# Minibinder interface with a Streptomyces ASCH domain-containing protein

Target sequence: MKALTVHQPWADAIAYGGKRIENRSWTPPAAAVGSTILIHAGKTFDPTARFVITDWKALDNWPDARGAIIATAVLAGHHRADGCCAPWGDARGHHWQLTDVQPLTEPVPCRGAQRLWTPGVAVQAIRTA

Starting minibinder: SREERVAALVRLARSPSLRPETREALHAFFSRTYGVPAGEPELWPQLPDEAIERAERAIAALR

This is the structural model for those sequences.
């Protein structure tokens, strides 16, 4: 099972905030489409998010886990950005479409990596609510 | 008016009282979400009203 590292608060926005479009400059491998991926919260915070996420009370109450797997999602598809998918989609690059997002009951600490990567943690230890 | 709101945002983006990290985040927001080149405030009139409103709200809160 592959993982994708996402900066905060975008990782929490996926898990708890209804974000279903993830922005990447690259497309996923064809084999990953239709598969379940792990959402890994990285160590970095993106301050631009406060301009996109308008419910700051919700944002400030999210767990803000860092260096941990926090959710599972199905990578349902992707498309090139074309002025679509507001407010989550960027103007350029590729929009990855996520469905069936399931927050974990408890974050699983682990290091992240670039692109789609395979975590060293046992998949069966990952539990969703 | 919209013109007055955009002009105020341009003045604020150039103001030394705006924290540098907030200014950078504002430029990144316009550039990434709406495709308006960073650091070119003369192009901000092309932004939708939603973008202007979000920028105003965030800056008022972040100072």
């Amino acid at each position: 099972m592959k993982a994708l590292t996402v900066h905060q608060p975008w990782a929490d926005a996926i898990a708890y905030g209804g974000k279903r479009i993830e922005n990447r400059s690259w497309t996923p491998p064809a084999a990953a489409v239709g598969s379940t991926i792990l959402i890994h919260a990285g160590k970095t915070f993106d301050p631009t998010a406060r301009f996109v996420i308008t419910d700051w009370k919700a944002l400030d109450n999210w767990p803000d886990a860092r260096g941990a797997i926090i959710a599972t999602a199905v990578l349902a598809g992707h498309h090139r950005a074309d002025g679509c998918c507001a407010p989550w989609g960027d103007a350029r690059g590729h929009h990855w479409q996520l469905t069936d997002v399931q927050p974990l009951t408890e974050p699983v600490p682990c290091r992240g990596a670039q692109r789609l990567w395979t975590p060293g943690v046992a998949v069966q230890a990952i539990r969703t609510a | 008016s919209r013109e007055e709101r955009v002009a105020a945002l341009v003045r604020l983006a150039r103001s030394p009282s705006l924290r540098p990290e907030t200014r950078e985040a504002l430029h990144a927001f316009f550039s990434r979400t709406y495709g308006v080149p960073a650091g070119e405030p003369e192009l901000w009139p092309q932004l939708p009203d939603e973008a202007i409103e979000r920028a105003e709200r965030a800056i008022a809160a972040l100072r």

The site on this Streptomyces protein has a largely hydrophobic core, made of helical residues Pro47, Thr48, Arg50, Phe51, Val52 and Trp56. Trp10 and the loop residues Asp46, Ile53, Thr54, Asp90, Ala91 and Arg92 complete it. The binder meets it mainly with helices 2 and 4.

All structures and effects here are computed from a model, not measured. Each mutant is built on the current lead, the best design so far, and compared with it.

## The Phe51 patch and nearby loops

Introducing L26I/F29D is predicted to impair binding severely. In the starting design, Leu26 and Phe29 of helix 2 both rest on target Phe51, and Phe29 also meets Val52. The mutant has no reliable placement. Burying a carboxylate against this nonpolar patch is probably costly, though Ile26 may contribute too.

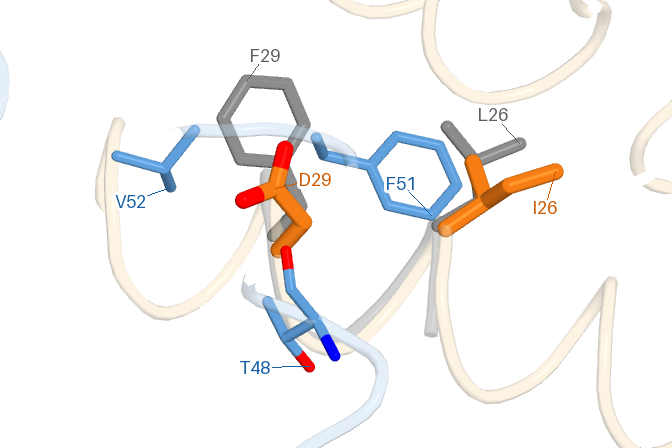
L26I/F29D overlaid on the earlier pose near target Thr48, Phe51 and Val52, with old side chains gray, new ones orange and target residues blue. The close-ups each come from a single predicted structure, whose polar contacts are dashed; the description keeps to bonds found in a majority of the models.

The predicted affinity of E24R/T33V comes out ahead, and it becomes the current lead. Binder position 24 makes no stable target contact with either side chain. Val33, like Thr33, only grazes target Val52, Pro87, Gly89, Asp90 and Ala91. These unchanged contacts do not explain the gain.

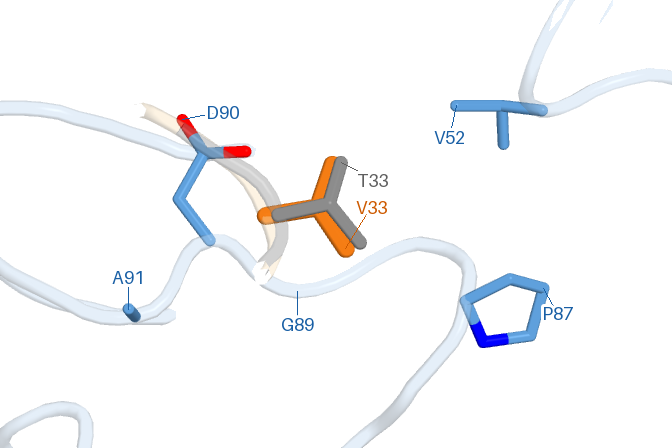
T33V beside target Val52, Pro87 and Gly89 to Ala91.

Between the current lead and G35V/R54L, the lead is expected to be by far the better binder. Its loop residue Gly35 brushes target Ala91, while Arg54 in helix 4 hydrogen-bonds to the backbone of target Val52 and lies against Thr54 and Pro87. The model cannot settle on a pose for the mutant. Leucine cannot replace that side-chain hydrogen bond, and valine may strain a turn suited to glycine.

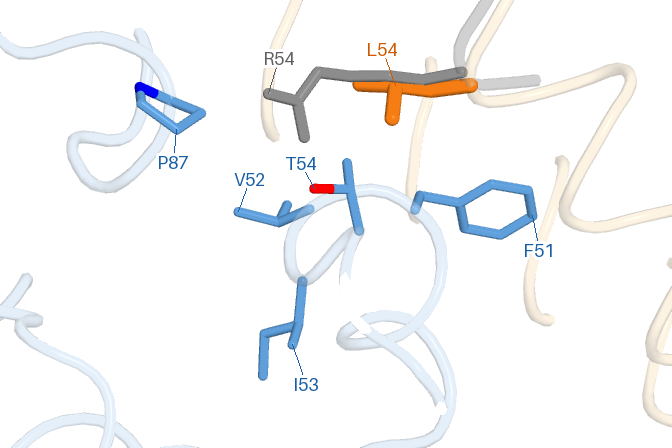
R54L near target Phe51 to Thr54 and Pro87.

For F29L, modelled affinity declines sharply. The binder loses the ring that covers target Phe51 and Val52, and its position becomes uncertain. Leucine is still hydrophobic, so the patch seems to need the size or flat face of an aromatic side chain.

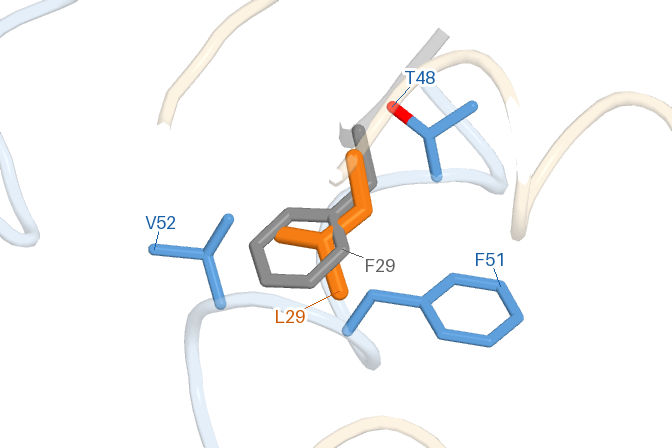
F29L facing target Thr48, Phe51 and Val52.

## Helix 4 and the polar edge

Adding A58L should make binding much weaker. The methyl group of binder Ala58 sits against target Phe51 and Trp56, and with leucine no convincing complex emerges. The longer side chain probably overfills the space between helix 4 and these rings.

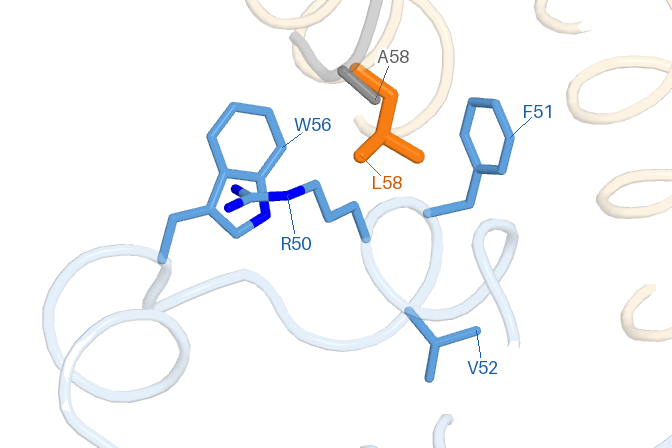
A58L among target Arg50, Phe51, Val52 and Trp56.

With R24L/V33T, the prediction is impaired binding. Binder position 24 still has no lasting contact, and the restored Thr33 skims target Val52, Pro87 and Ala91 but no longer Gly89 or Asp90. Binder Ala25 gains packing on target Thr48, while Arg54 leaves target Pro87. This supports keeping the Arg24/Val33 pair without showing which member matters.

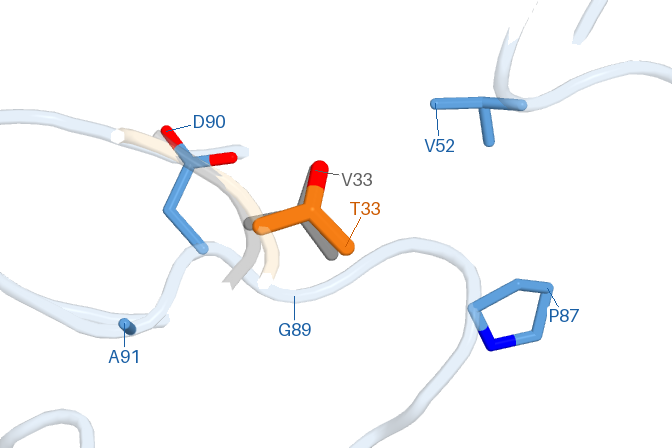
V33T beside target Val52, Pro87 and Gly89 to Ala91.

R32W comes out far behind the current lead in computed affinity. Arg32 of helix 2 forms a salt bridge with target Asp46, lies along Thr48 and makes a backbone-to-backbone hydrogen bond with Ala91. The mutant cannot be placed with confidence. Tryptophan offers bulk but no positive charge, a likely mismatch for this acidic edge.

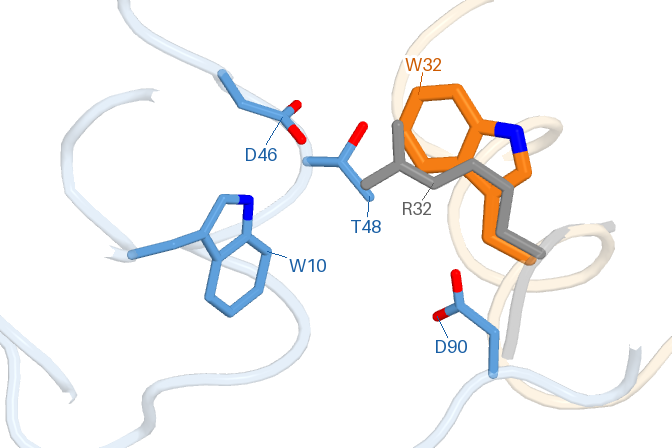
R32W overlaid on the earlier pose near target Trp10, Asp46, Thr48 and Asp90.

Set against L26H/L62W, the current lead is the predicted winner by a wide margin. Its Leu26 touches target Phe51, and Leu62 of helix 4 touches Arg50 and Trp56. The mutant's binding mode is unresolved. Histidine brings polarity to the core and tryptophan may crowd its rim, so either could be responsible.

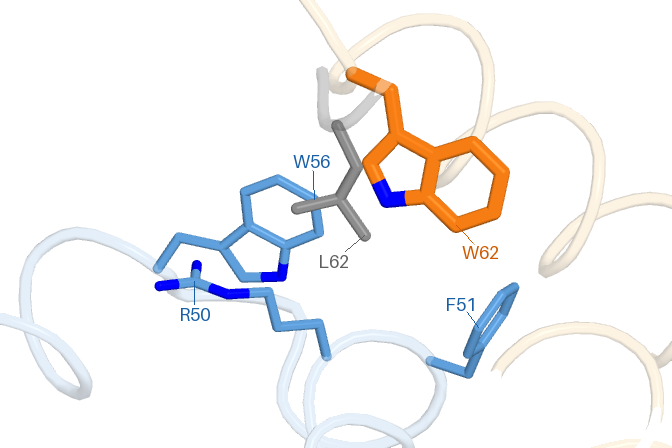
L62W near target Arg50, Phe51 and Trp56.

For R32T, expected affinity falls steeply, and the model finds no dependable pose. Threonine is too short and lacks the charge to reproduce the binder's salt bridge to target Asp46. With both a large and a small neutral replacement faring badly, arginine's charge and reach look important.

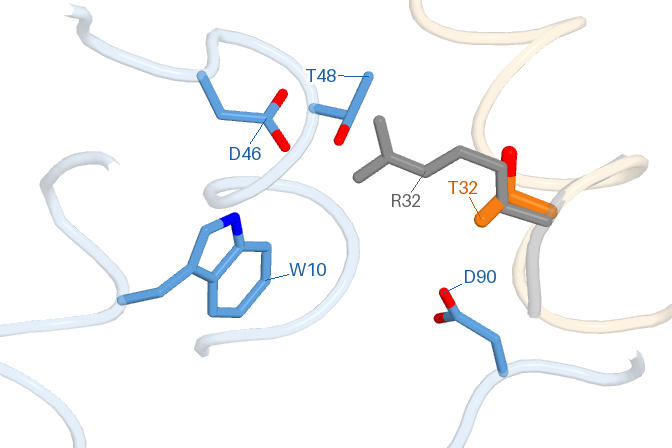
R32T near target Trp10, Asp46, Thr48 and Asp90.

## Around Trp56 and Asp90

V6I/A58V should tighten binding, and it becomes the current lead. Binder position 6, in helix 1, stays away from the target. Val58 keeps alanine's contacts with target Phe51 and Trp56 and adds Arg50. Binder Arg54 gains a hydrogen bond to the target's Phe51 backbone but leaves Pro87, and binder Ala25 leaves Phe51. Valine plausibly fills a space too small for leucine, although Ile6 may share the credit.

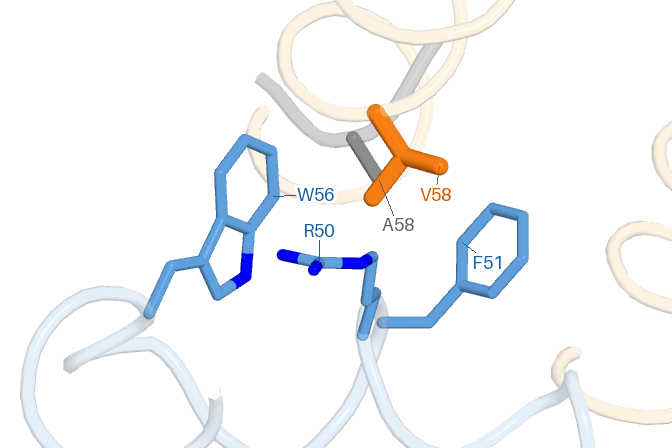
A58V against target Arg50, Phe51 and Trp56.

With R57E, binding is predicted to improve, making this the current lead. Arg57 of helix 4 hydrogen-bonds to the backbone of target Thr54 and leans on Trp56, whereas Glu57 has no persistent target contact.

Elsewhere, binder Arg32 trades a hydrogen bond to target Thr48 for a salt bridge with Asp90. Binder Ala25 regains target Phe51, and Ala28 meets Thr48. Binder Arg54 loses its bond to the target's Val52 backbone, and Val58 leaves Arg50. The benefit seems indirect, perhaps from a shift that seats helix 2 better.

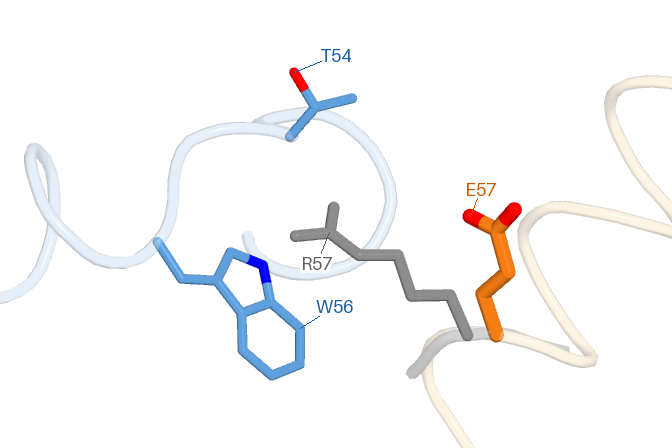
R57E beside target Thr54 and Trp56.

R32H/L62K trails the current lead badly in modelled affinity. Binder His32 keeps the backbone bond to target Ala91 but loses the salt bridges to Asp46 and Asp90, as suits a shorter, mostly neutral residue. Lys62 gives up leucine's packing on target Trp56, and binder Ala28 parts from Thr48. The polar and hydrophobic losses cannot be weighed separately.

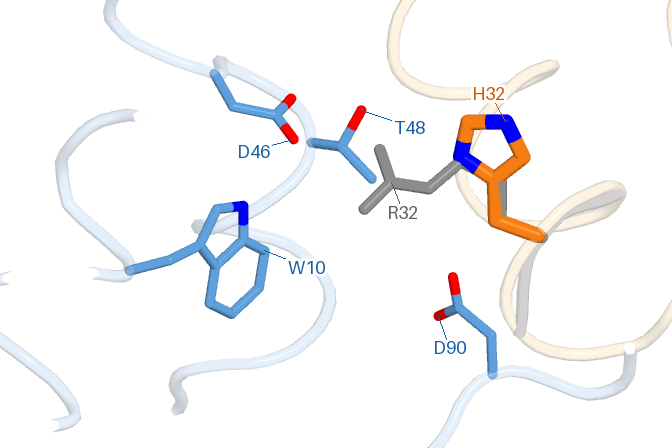
R32H near target Trp10, Asp46, Thr48 and Asp90.

Of R54F/V58A and the current lead, the lead is predicted to bind much better. Its Arg54 hydrogen-bonds to the backbone of target Arg50, Phe51 and Ile53 and packs against Phe51 and Thr54, while Val58 meets Phe51 and Trp56. The mutant has no clear docking position. Earlier leads tolerate Ala58, so suspicion falls on phenylalanine, whose ring cannot donate those bonds, though this is not tested alone.

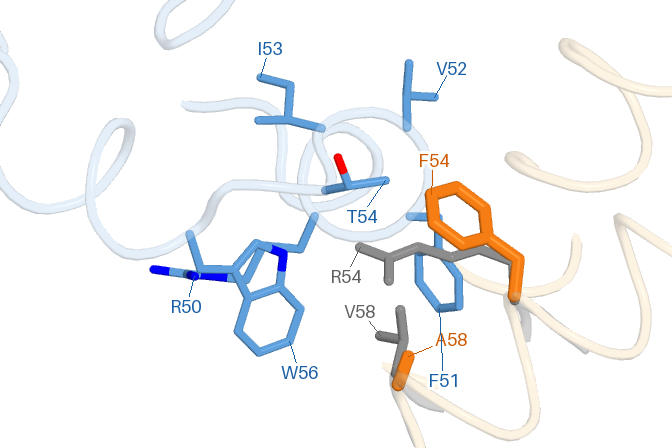
R54F/V58A overlaid on the earlier pose near target Arg50 to Thr54 and Trp56.

## Helix 2 along Pro47 and Phe51

For E21N/F29S, computed affinity drops heavily. In the current lead, Glu21 rests on target Pro47 and Phe29 covers Phe51 and Val52. No trustworthy pose remains after the change. Small, polar serine would leave the hydrophobic patch uncovered, in keeping with the other replacements at position 29, and the shorter Asn21 may add to the loss.

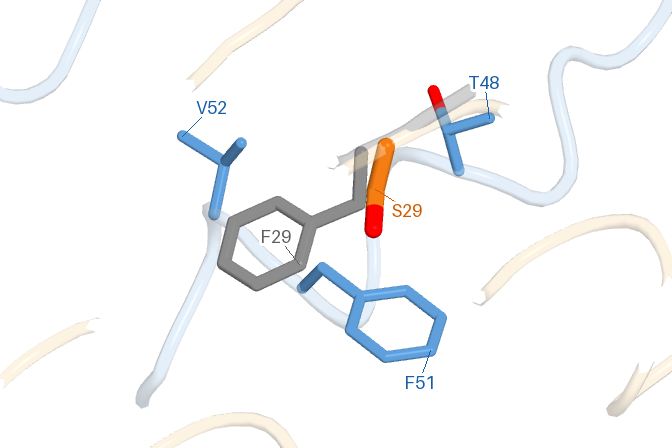
F29S facing target Thr48, Phe51 and Val52.

A25Q/V33A is expected to weaken binding greatly. Binder Ala25 fits against target Pro47 and Phe51; Gln25 keeps Pro47 but exchanges Phe51 for Thr48. Ala33 only brushes target Ala91, losing valine's light contact with Val52 and Asp90. Binder Arg32 regains its hydrogen bond to target Thr48, but Glu21 leaves Pro47 and Ala28 leaves Thr48. Glutamine may push helix 2 outward, though Ala33 could also matter.

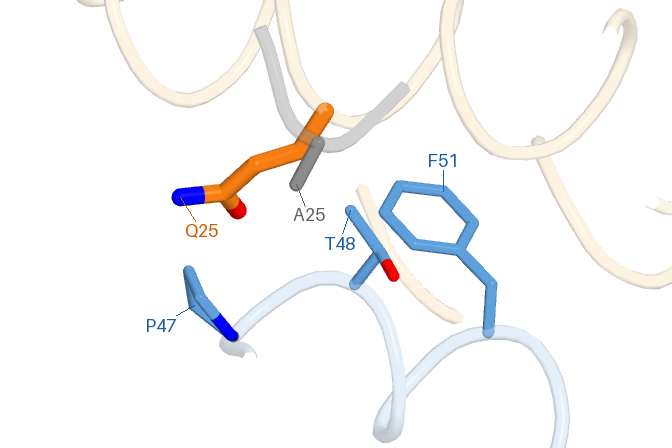
A25Q against target Pro47, Thr48 and Phe51.

Introducing A25M/V58Q brings a large predicted impairment. Binder Ala25 and Val58 both fit closely against target Phe51, with Pro47 and Trp56 as their respective other partners. The model leaves the mutant's orientation in doubt. Both replacements are longer and glutamine is polar, so crowding or a poorly satisfied amide could explain the result.

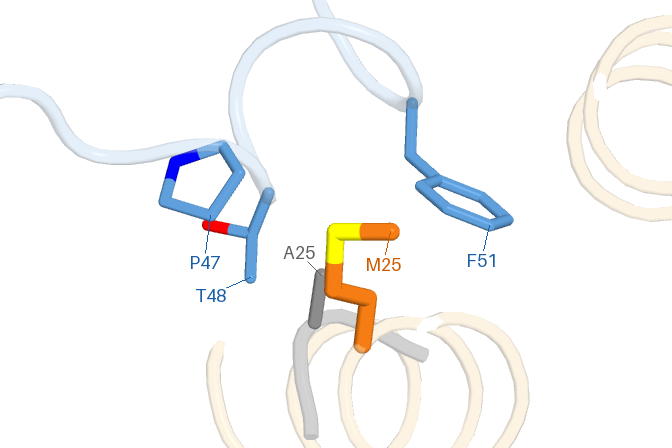
A25M against target Pro47, Thr48 and Phe51.

F29L, now made on the current lead, comes out far behind in predicted affinity. Removing the binder's ring from target Phe51 and Val52 again leaves no well-defined complex. The mutations accumulated elsewhere apparently do not compensate for it.

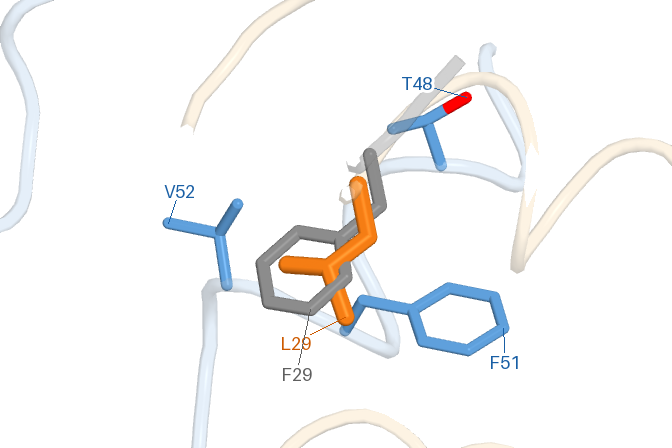
F29L overlaid on the earlier pose near target Thr48, Phe51 and Val52.

## What the target wants

The best design carries V6I/E24R/T33V/R57E/A58V. It is predicted to bind far better than the starting design, with a confidently modelled interface.

Final sequence: SREERIAALVRLARSPSLRPETRRALHAFFSRVYGVPAGEPELWPQLPDEAIERAEEVIAALR

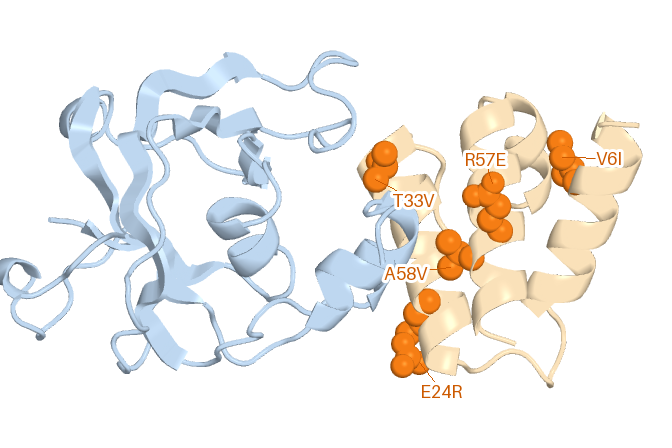
The whole final complex, with the target pale blue, the binder pale orange and side chains that differ from the start as orange spheres.

The predictions favor a close hydrophobic fit around target Phe51, Val52 and Trp56. On the binder, that means aromatic Phe29 and a compact residue at 58, where valine appears in the best design and leucine is poorly tolerated. Ala25, Leu26 and Leu62 also look worth keeping, though they are only changed in pairs with other mutations. Glu21, Ala28 and Ala61 extend the packing to target Pro47, Thr48 and Trp56, respectively.

Around this core, the predictions favor binder Arg32 for target Asp46 and Asp90 and, on evidence from paired mutations, Arg54 for the target backbone near Phe51. The backbone at binder Ser31 and Gly35 hydrogen-bonds to target Arg92. Position 57 does better with glutamate than arginine despite losing its direct contacts.

The changes to avoid, by these predictions, are smaller or polar residues at 29, long side chains at 25 and 58, and loss of the arginine at 32 or 54.